User: The target is alkylmercury lyase from Mycobacteriales. Which residue stands out at the site this nanobody addresses?

Target: MTAIDEKTLAYLLSPSRSGLDPSLFVPLLRLLAEGEPVTIAELATASGRSENTVRRGLSSVPDAEYDDDGRILGLALTLRPTPHRFTVAGRQLYTWCALDTLFFPALIGKAATIESTSPDSGISVRVTTGTDGTITSVQPDTAVLSLLIPDHDGPVRSSFCNQVHYFASREEAQPWLDAHPDGEVLDIEAAHRVGAAVASSMLAQADTADLDSVTQDAYSAP

Starting nanobody: EVQLVESGGGLVQPGGSLTLSCAASGSFVFLATMAWYRQAPGKKRELVAGISDRGTPDYADSVKGRFTISRDNAKNSVYLQMNSLRAEDTAVYYCAVIFMFYFFLEHWGQGTLVTVSS

In silico complex, binder last:
Amino acid sequence: MTAIDEKTLAYLLSPSRSGLDPSLFVPLLRLLAEGEPVTIAELATASGRSENTVRRGLSSVPDAEYDDDGRILGLALTLRPTPHRFTVAGRQLYTWCALDTLFFPALIGKAATIESTSPDSGISVRVTTGTDGTITSVQPDTAVLSLLIPDHDGPVRSSFCNQVHYFASREEAQPWLDAHPDGEVLDIEAAHRVGAAVASSMLAQADTADLDSVTQDAYSAP
Amino acid sequence: EVQLVESGGGLVQPGGSLTLSCAASGSFVFLATMAWYRQAPGKKRELVAGISDRGTPDYADSVKGRFTISRDNAKNSVYLQMNSLRAEDTAVYYCAVIFMFYFFLEHWGQGTLVTVSS
Repeated sequence: MTAIDEKTLAYLLSPSRSGLDPSLFVPLLRLLAEGEPVTIAELATASGRSENTVRRGLSSVPDAEYDDDGRILGLALTLRPTPHRFTVAGRQLYTWCALDTLFFPALIGKAATIESTSPDSGISVRVTTGTDGTITSVQPDTAVLSLLIPDHDGPVRSSFCNQVHYFASREEAQPWLDAHPDGEVLDIEAAHRVGAAVASSMLAQADTADLDSVTQDAYSAP
Repeated sequence: EVQLVESGGGLVQPGGSLTLSCAASGSFVFLATMAWYRQAPGKKRELVAGISDRGTPDYADSVKGRFTISRDNAKNSVYLQMNSLRAEDTAVYYCAVIFMFYFFLEHWGQGTLVTVSS
């Protein structure tokens, strides 16, 4: 077994859970979309979960951002500036990665305006969505989105999100593709289909909140 | 949404072999880990084997060397080849599609019964 396989093994069979349950994540997104830092107590109330459950869930996302008072500033949707500007209900927020911008509107239930700069050229890509998350405009209409599944290490933001970009065209993305042979570039419609499927699954699982999570038990194996 | 269809379970003698199959649908499955879990009567469901979106397999200690997991991304399918079966492998086997980022999603099949009995 190679070093890469060993790191993948540790991730797949880890007893610790990774990622925030949808019954916590969806309310968190909606609270953050109001444009202010979110307290543990507010998230507990909005999710119907105890503060201890909320703290345990948040500990599974080491990249989560907090202010000096311990309020949540960001977890994928963030008050801290990134290249991915995400405007919802008249409030300018940001996302950790380009793909986030395509599925968060459906989770929040509000129309969004997205403006993201490509990593090397700084060319702006603009996308707008309706309240159900449907894409209503893309500019330039040649825009594409990169995806790279991380080999193995580190928090999701550094290992995945930082490689998920908008590009103005496949031609602009080609140097990135050349540097990342396992990467893919999707047109915005294809990227949105991925995002919509994720959002639909997340909403469904948020509604069945606190189901006996078999995956959590397996990763927390005795 | 993601739909999972399992097949290949059945009755087999100790020392025998079976291949389980699971076909998944959904536009984000290529980003997800696919896995097999099992649950014997009176026991907790346990992870048997997982395979990353890049095809890197991993196994529980109890099945290493006997079971092989593989995936076919063109078919969105995952397979579990089970060899040298033992009575303690008797369980309902579940296919799962697990997406773990800063959020957590899981989808489960209905299960397929494997019975190892003389």

Reply: An aspartate among largely hydrophobic neighbours: target D100, which hydrogen-bonds to Y102 in the binder's CDR3 loop. All structures and binding outcomes here are predicted rather than measured. Numbering runs sequentially along each chain, without an antibody scheme.

User: Do the binder edits I98N, F104Y and H107N push affinity up or down?

Reply: Down, by prediction. In the start, I98 grazes target Y219, F104 rests against target G19 and Y219, and H107 hydrogen-bonds to target S201. The variant has no reliable pose, so the responsible edit is unclear.

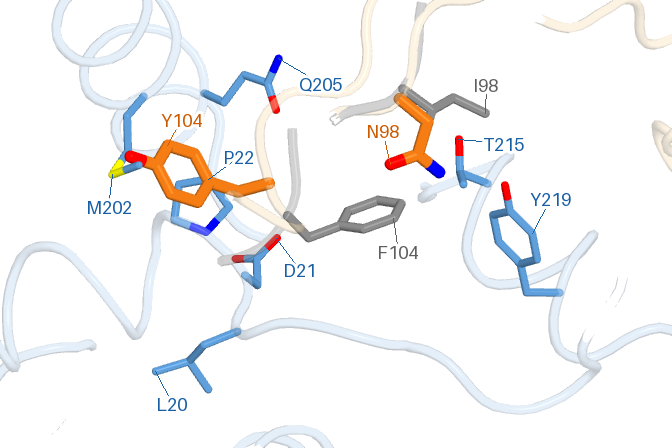
F104Y and I98N overlaid on the earlier pose near target L20 and Y219, with old side chains gray, new ones orange and target residues blue. Only one of the repeated predictions is pictured each time, with dashes for its possible hydrogen bonds; some don't hold up in repeat predictions, and the text doesn't count them.

User: Would R54G, D58V and L105F be a gain or a loss?

Reply: A predicted loss, with no dependable pose. In CDR2, R54 forms salt bridges with target D151 and D182, and D58 meets target L9. In CDR3, L105 lies against target S201 and M202. Glycine cannot pair with those acids, which may contribute.

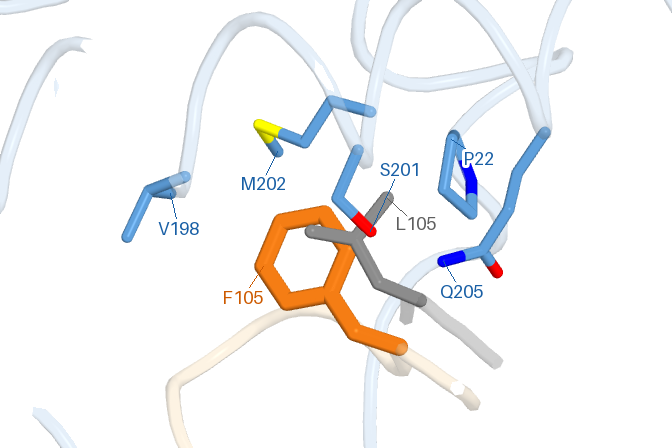
L105F beside target V198, S201 and M202.

User: Does a variant with L31V, R54A and D58W outperform the running best?

Reply: No, it is expected to underperform. The arginine's salt bridges go again, while CDR1's L31, lightly touching target I149 and V194, shrinks, and a bulky ring replaces the aspartate near target L9. The new contacts are uncertain.

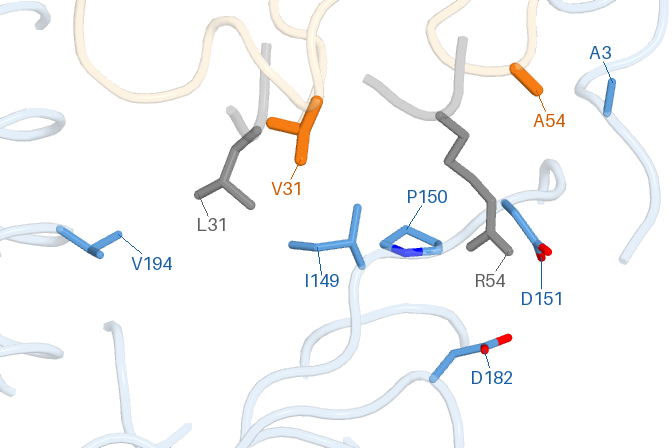
R54A and L31V near target I149, D151, D182 and V194.

User: If I introduce F101S and Y102A, does binding go down?

Reply: Yes, predicted binding drops. Binder F101 covers target V156 and F160, while Y102 sits among target F25, L75 and W96 and bonds to D100. No clear pose emerges, but such small replacements probably leave that space unfilled.

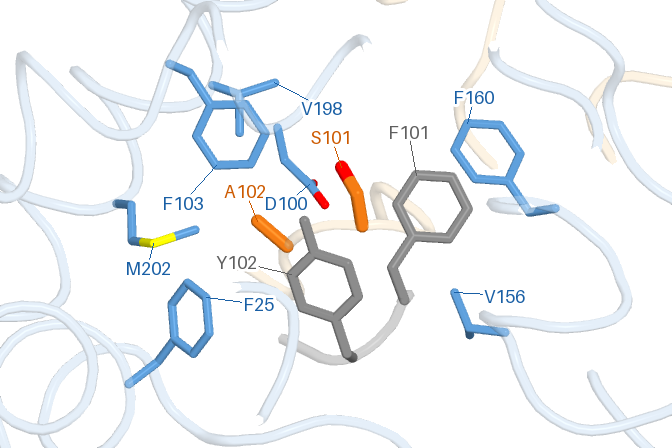
Y102A and F101S overlaid on the earlier pose, with target F25, D100, V156 and F160.

User: What's the binding outcome of F101L with E106N?

Reply: A computed reduction, so the start remains the running best. F101 loses the ring lying on target V156 and F160. E106 bonds to target Q205 through its backbone, which asparagine could also do. Without a trustworthy pose, the cause stays open.

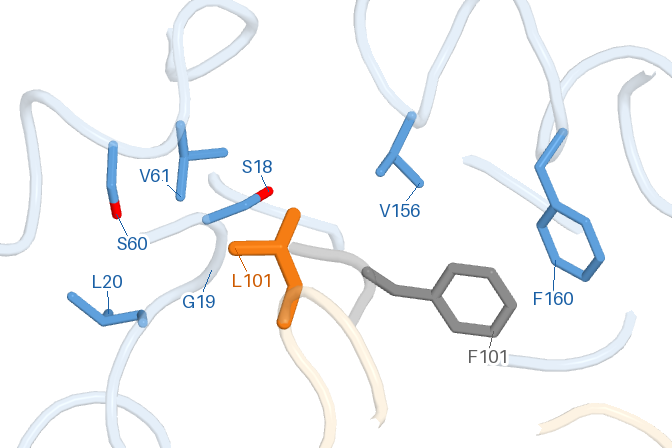
F101L overlaid on the earlier pose near target V156 and F160.

User: Which way do M100R and F104R move affinity?

Reply: Up, in the model, and both edits carry forward. Binder position 100 trades packing against target Y11 for a hydrogen bond to its backbone and contact with S18. Position 104 moves from target G19 and Y219 to S18, keeping its backbone bond with L20. Long polar side chains plausibly suit this loop's exposed backbone, though neither edit is tested alone.

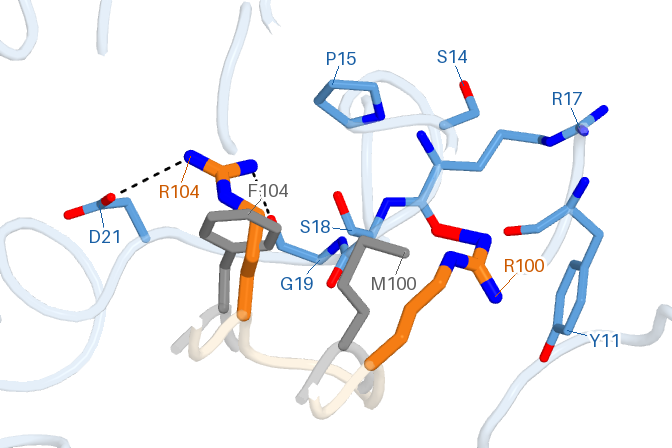
F104R and M100R beside target Y11, S18 and G19.

User: Are D53G, F99L and R104Y together a gain or a loss?

Reply: A large predicted gain, and all three join the running best. G53 only brushes target I149, where the aspartate packed. L99 grazes target V198, whereas F99 had no stable partner, and Y104 keeps the arginine's contacts. Elsewhere, binder F30, L31 and S52 gain contacts with target I149, P150 and D151, respectively. Removing a negative charge near target D151 may help the loops settle, but the credit cannot be divided.

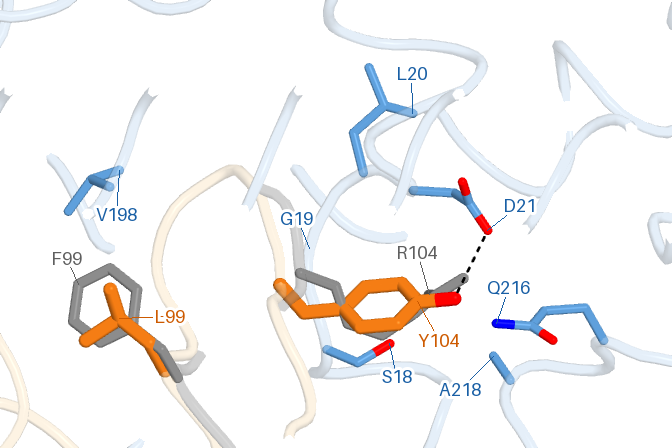
R104Y and F99L with target S18, L20 and V198.

User: Is it fair to say that adding G53A and F101L beats the running best?

Reply: Yes, it is predicted to bind better, and both edits stay. A53 still skims target I149 and P150, and L101 meets target P150, V156 and F160 as the phenylalanine did. Binder L31 gains target L147, while S27 and S52 lose hydrogen bonds, so the contacts don't readily explain the improvement. F101L also appears in an earlier losing round, suggesting that its companions matter.

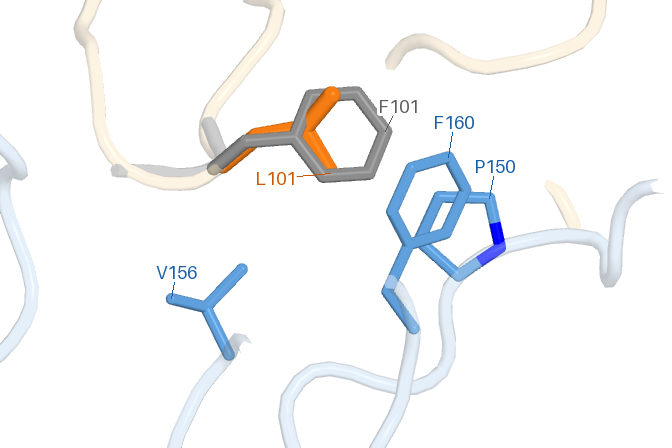
F101L against target P150, V156 and F160.

User: So with F30I and R100P, does binding fall?

Reply: Yes, steeply in the prediction, leaving no credible pose. Binder F30 spans target L147, I149 and V194, while R100 now touches target L13 and hydrogen-bonds with S14 and H152. Isoleucine has less reach, and proline removes hydrogen-bond donors and constrains the loop, so either could hurt.

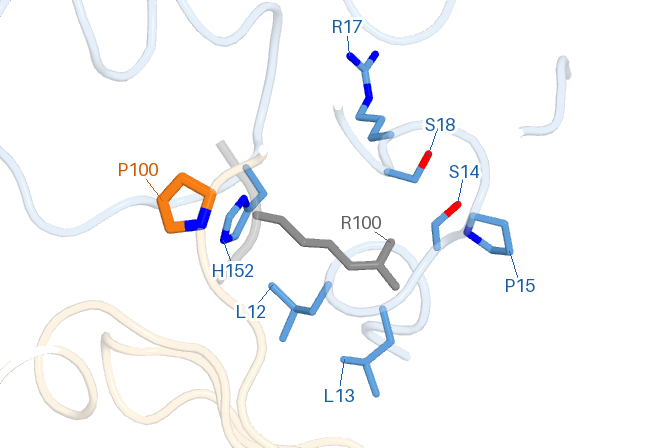
R100P overlaid on the earlier pose near target L13, S14 and H152.

User: What comes of R100V, L101F and Y104P?

Reply: A large reduction in modelled binding, with a shifted pose. V100 gives up the arginine's hydrogen bonds and just grazes target V198. F101 keeps target F160 but leaves P150 and V156 for neighbours including I149 and V194. Both P104 and binder Y102 lose their backbone bonds with target L20. Proline lacks an amide hydrogen, which may undo that pairing.

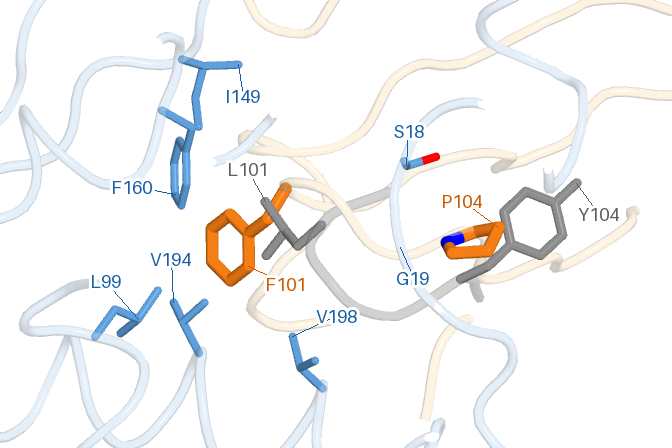
L101F and Y104P, with the old binder overlaid on the new pose, near target S18, I149 and F160.

User: Do F28E and F103Y raise or lower affinity?

Reply: They lower predicted affinity sharply, and the binder shifts. In CDR1, F28 lies along target A197, V198 and S201, whereas E28 keeps A197 and hydrogen-bonds to S201 but loses V198. Binder Y103 retains the phenylalanine's contacts with target V198 and M202. Added polarity probably suits this greasy helix face poorly.

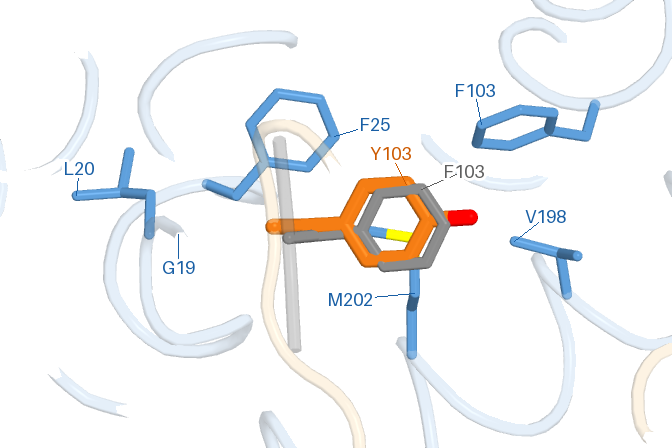
F103Y among target F25, V198 and M202.

User: Would F30Q with L105N be a gain or a loss?

Reply: A heavy computed loss. Binder F30 covers target L147, I149 and V194, and L105 covers target V198, S201 and M202. The variant cannot be placed reliably, but amides are likely poor substitutes on these mostly nonpolar patches.

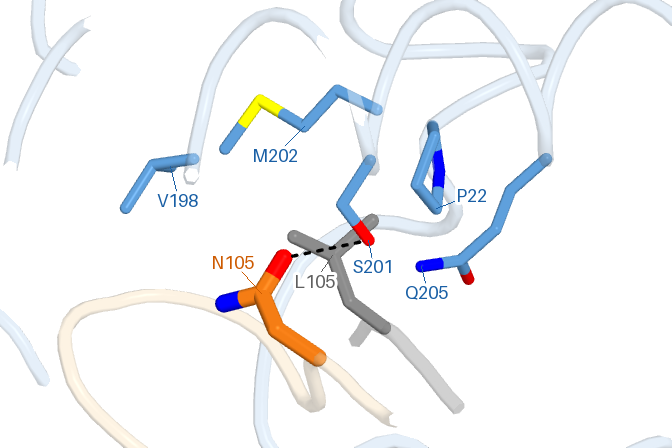
L105N beside target V198, S201 and M202.

User: Does the L31G and R54T variant outdo the running best?

Reply: No, it is predicted to fall far short, in an altered pose. G31 loses the leucine's packing on target L147 and P150 and scarcely reaches I149. T54 hydrogen-bonds to target D151 but lacks both salt bridges and the bond to I149's backbone. Both residues seem too short to hold this region.

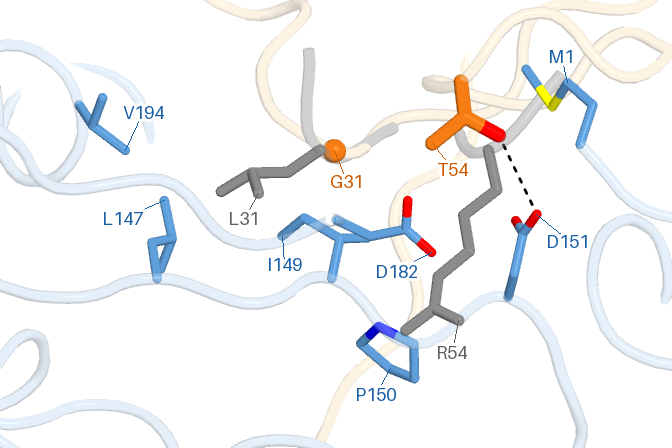
R54T and L31G near target L147, P150, D151 and D182.

User: If I make L31N and L99Y, does binding weaken?

Reply: Yes, expected binding drops greatly, with no settled pose. Asparagine puts a polar group where L31 meets target L147 and P150. Tyrosine adds bulk where binder L99 lightly touches target V198. Either might disturb the fit.

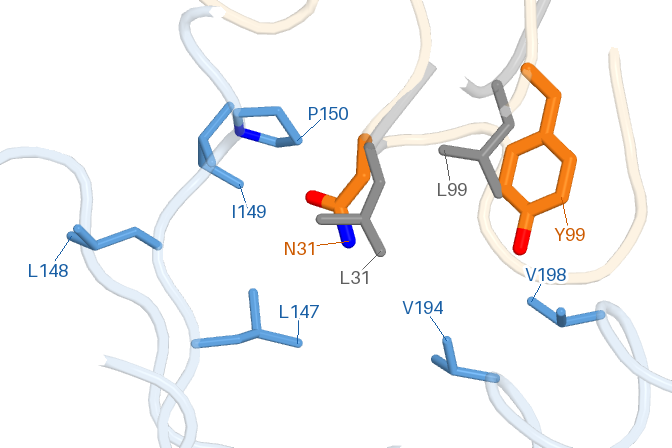
L31N and L99Y overlaid on the earlier pose, with target L147, P150 and V198.

User: What's the outcome of I98V with L101D?

Reply: A large predicted reduction, and the new contacts are unresolved. Binder I98 only skims target L13, while L101 nestles against target P150, V156 and F160. Burying a charge there is the likelier problem, though the edits come together.

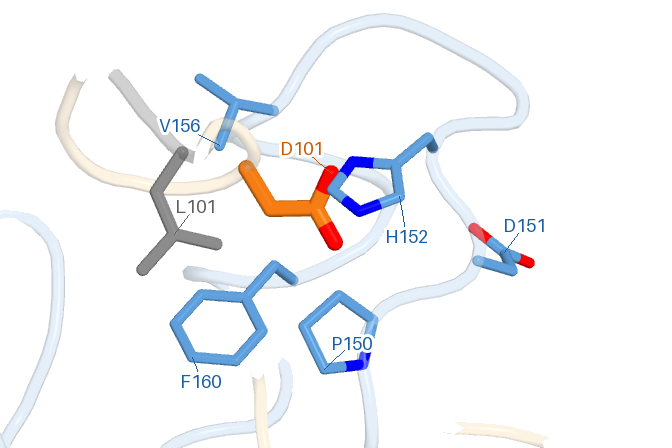
L101D overlaid on the earlier pose near target P150, V156 and F160.

User: Which design comes out best overall?

Reply: The one from round eight, carrying D53A, F99L, M100R, F101L and F104Y relative to the start. It is predicted to bind far better than the start, with a confidently modelled interface.

Its sequence: EVQLVESGGGLVQPGGSLTLSCAASGSFVFLATMAWYRQAPGKKRELVAGISARGTPDYADSVKGRFTISRDNAKNSVYLQMNSLRAEDTAVYYCAVILRLYFYLEHWGQGTLVTVSS

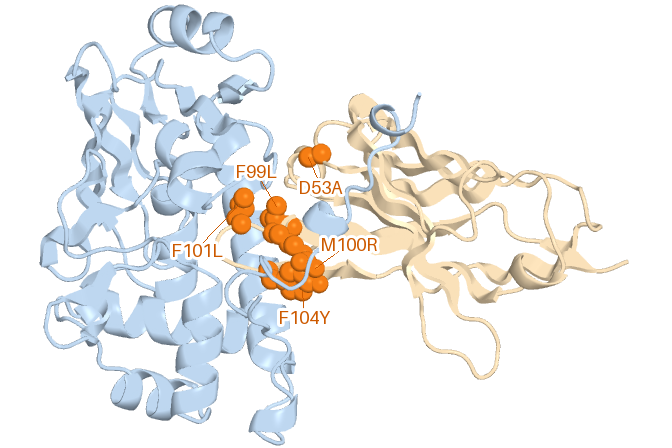
The whole final complex, with the target pale blue, the binder pale orange and side chains that differ from the start as orange spheres.

User: What does this target want from a binder?

Reply: The predictions favor broad hydrophobic contact with a few polar anchors. In CDR3, Y102 fills the pocket around target D100, L101 covers target V156 and F160, and F103 and L105 lie on target V198 and M202. In CDR1, they favor aromatic F28 and F30 and aliphatic L31 across the target's V194 to S201 helix face and L147 to P150 stretch.

The favored anchors are binder R54 against target D151 and D182, R100 reaching the target's backbone, and the backbones of positions 102 and 104 pairing with target L20. The best design also has a small neutral residue at 53, leucine at 99 and tyrosine at 104.

Because the edits come in groups, each preference is an inference. With that caution, the predictions favor avoiding polar or tiny replacements at the hydrophobic positions, shorter residues at 54, and proline at 100 or 104.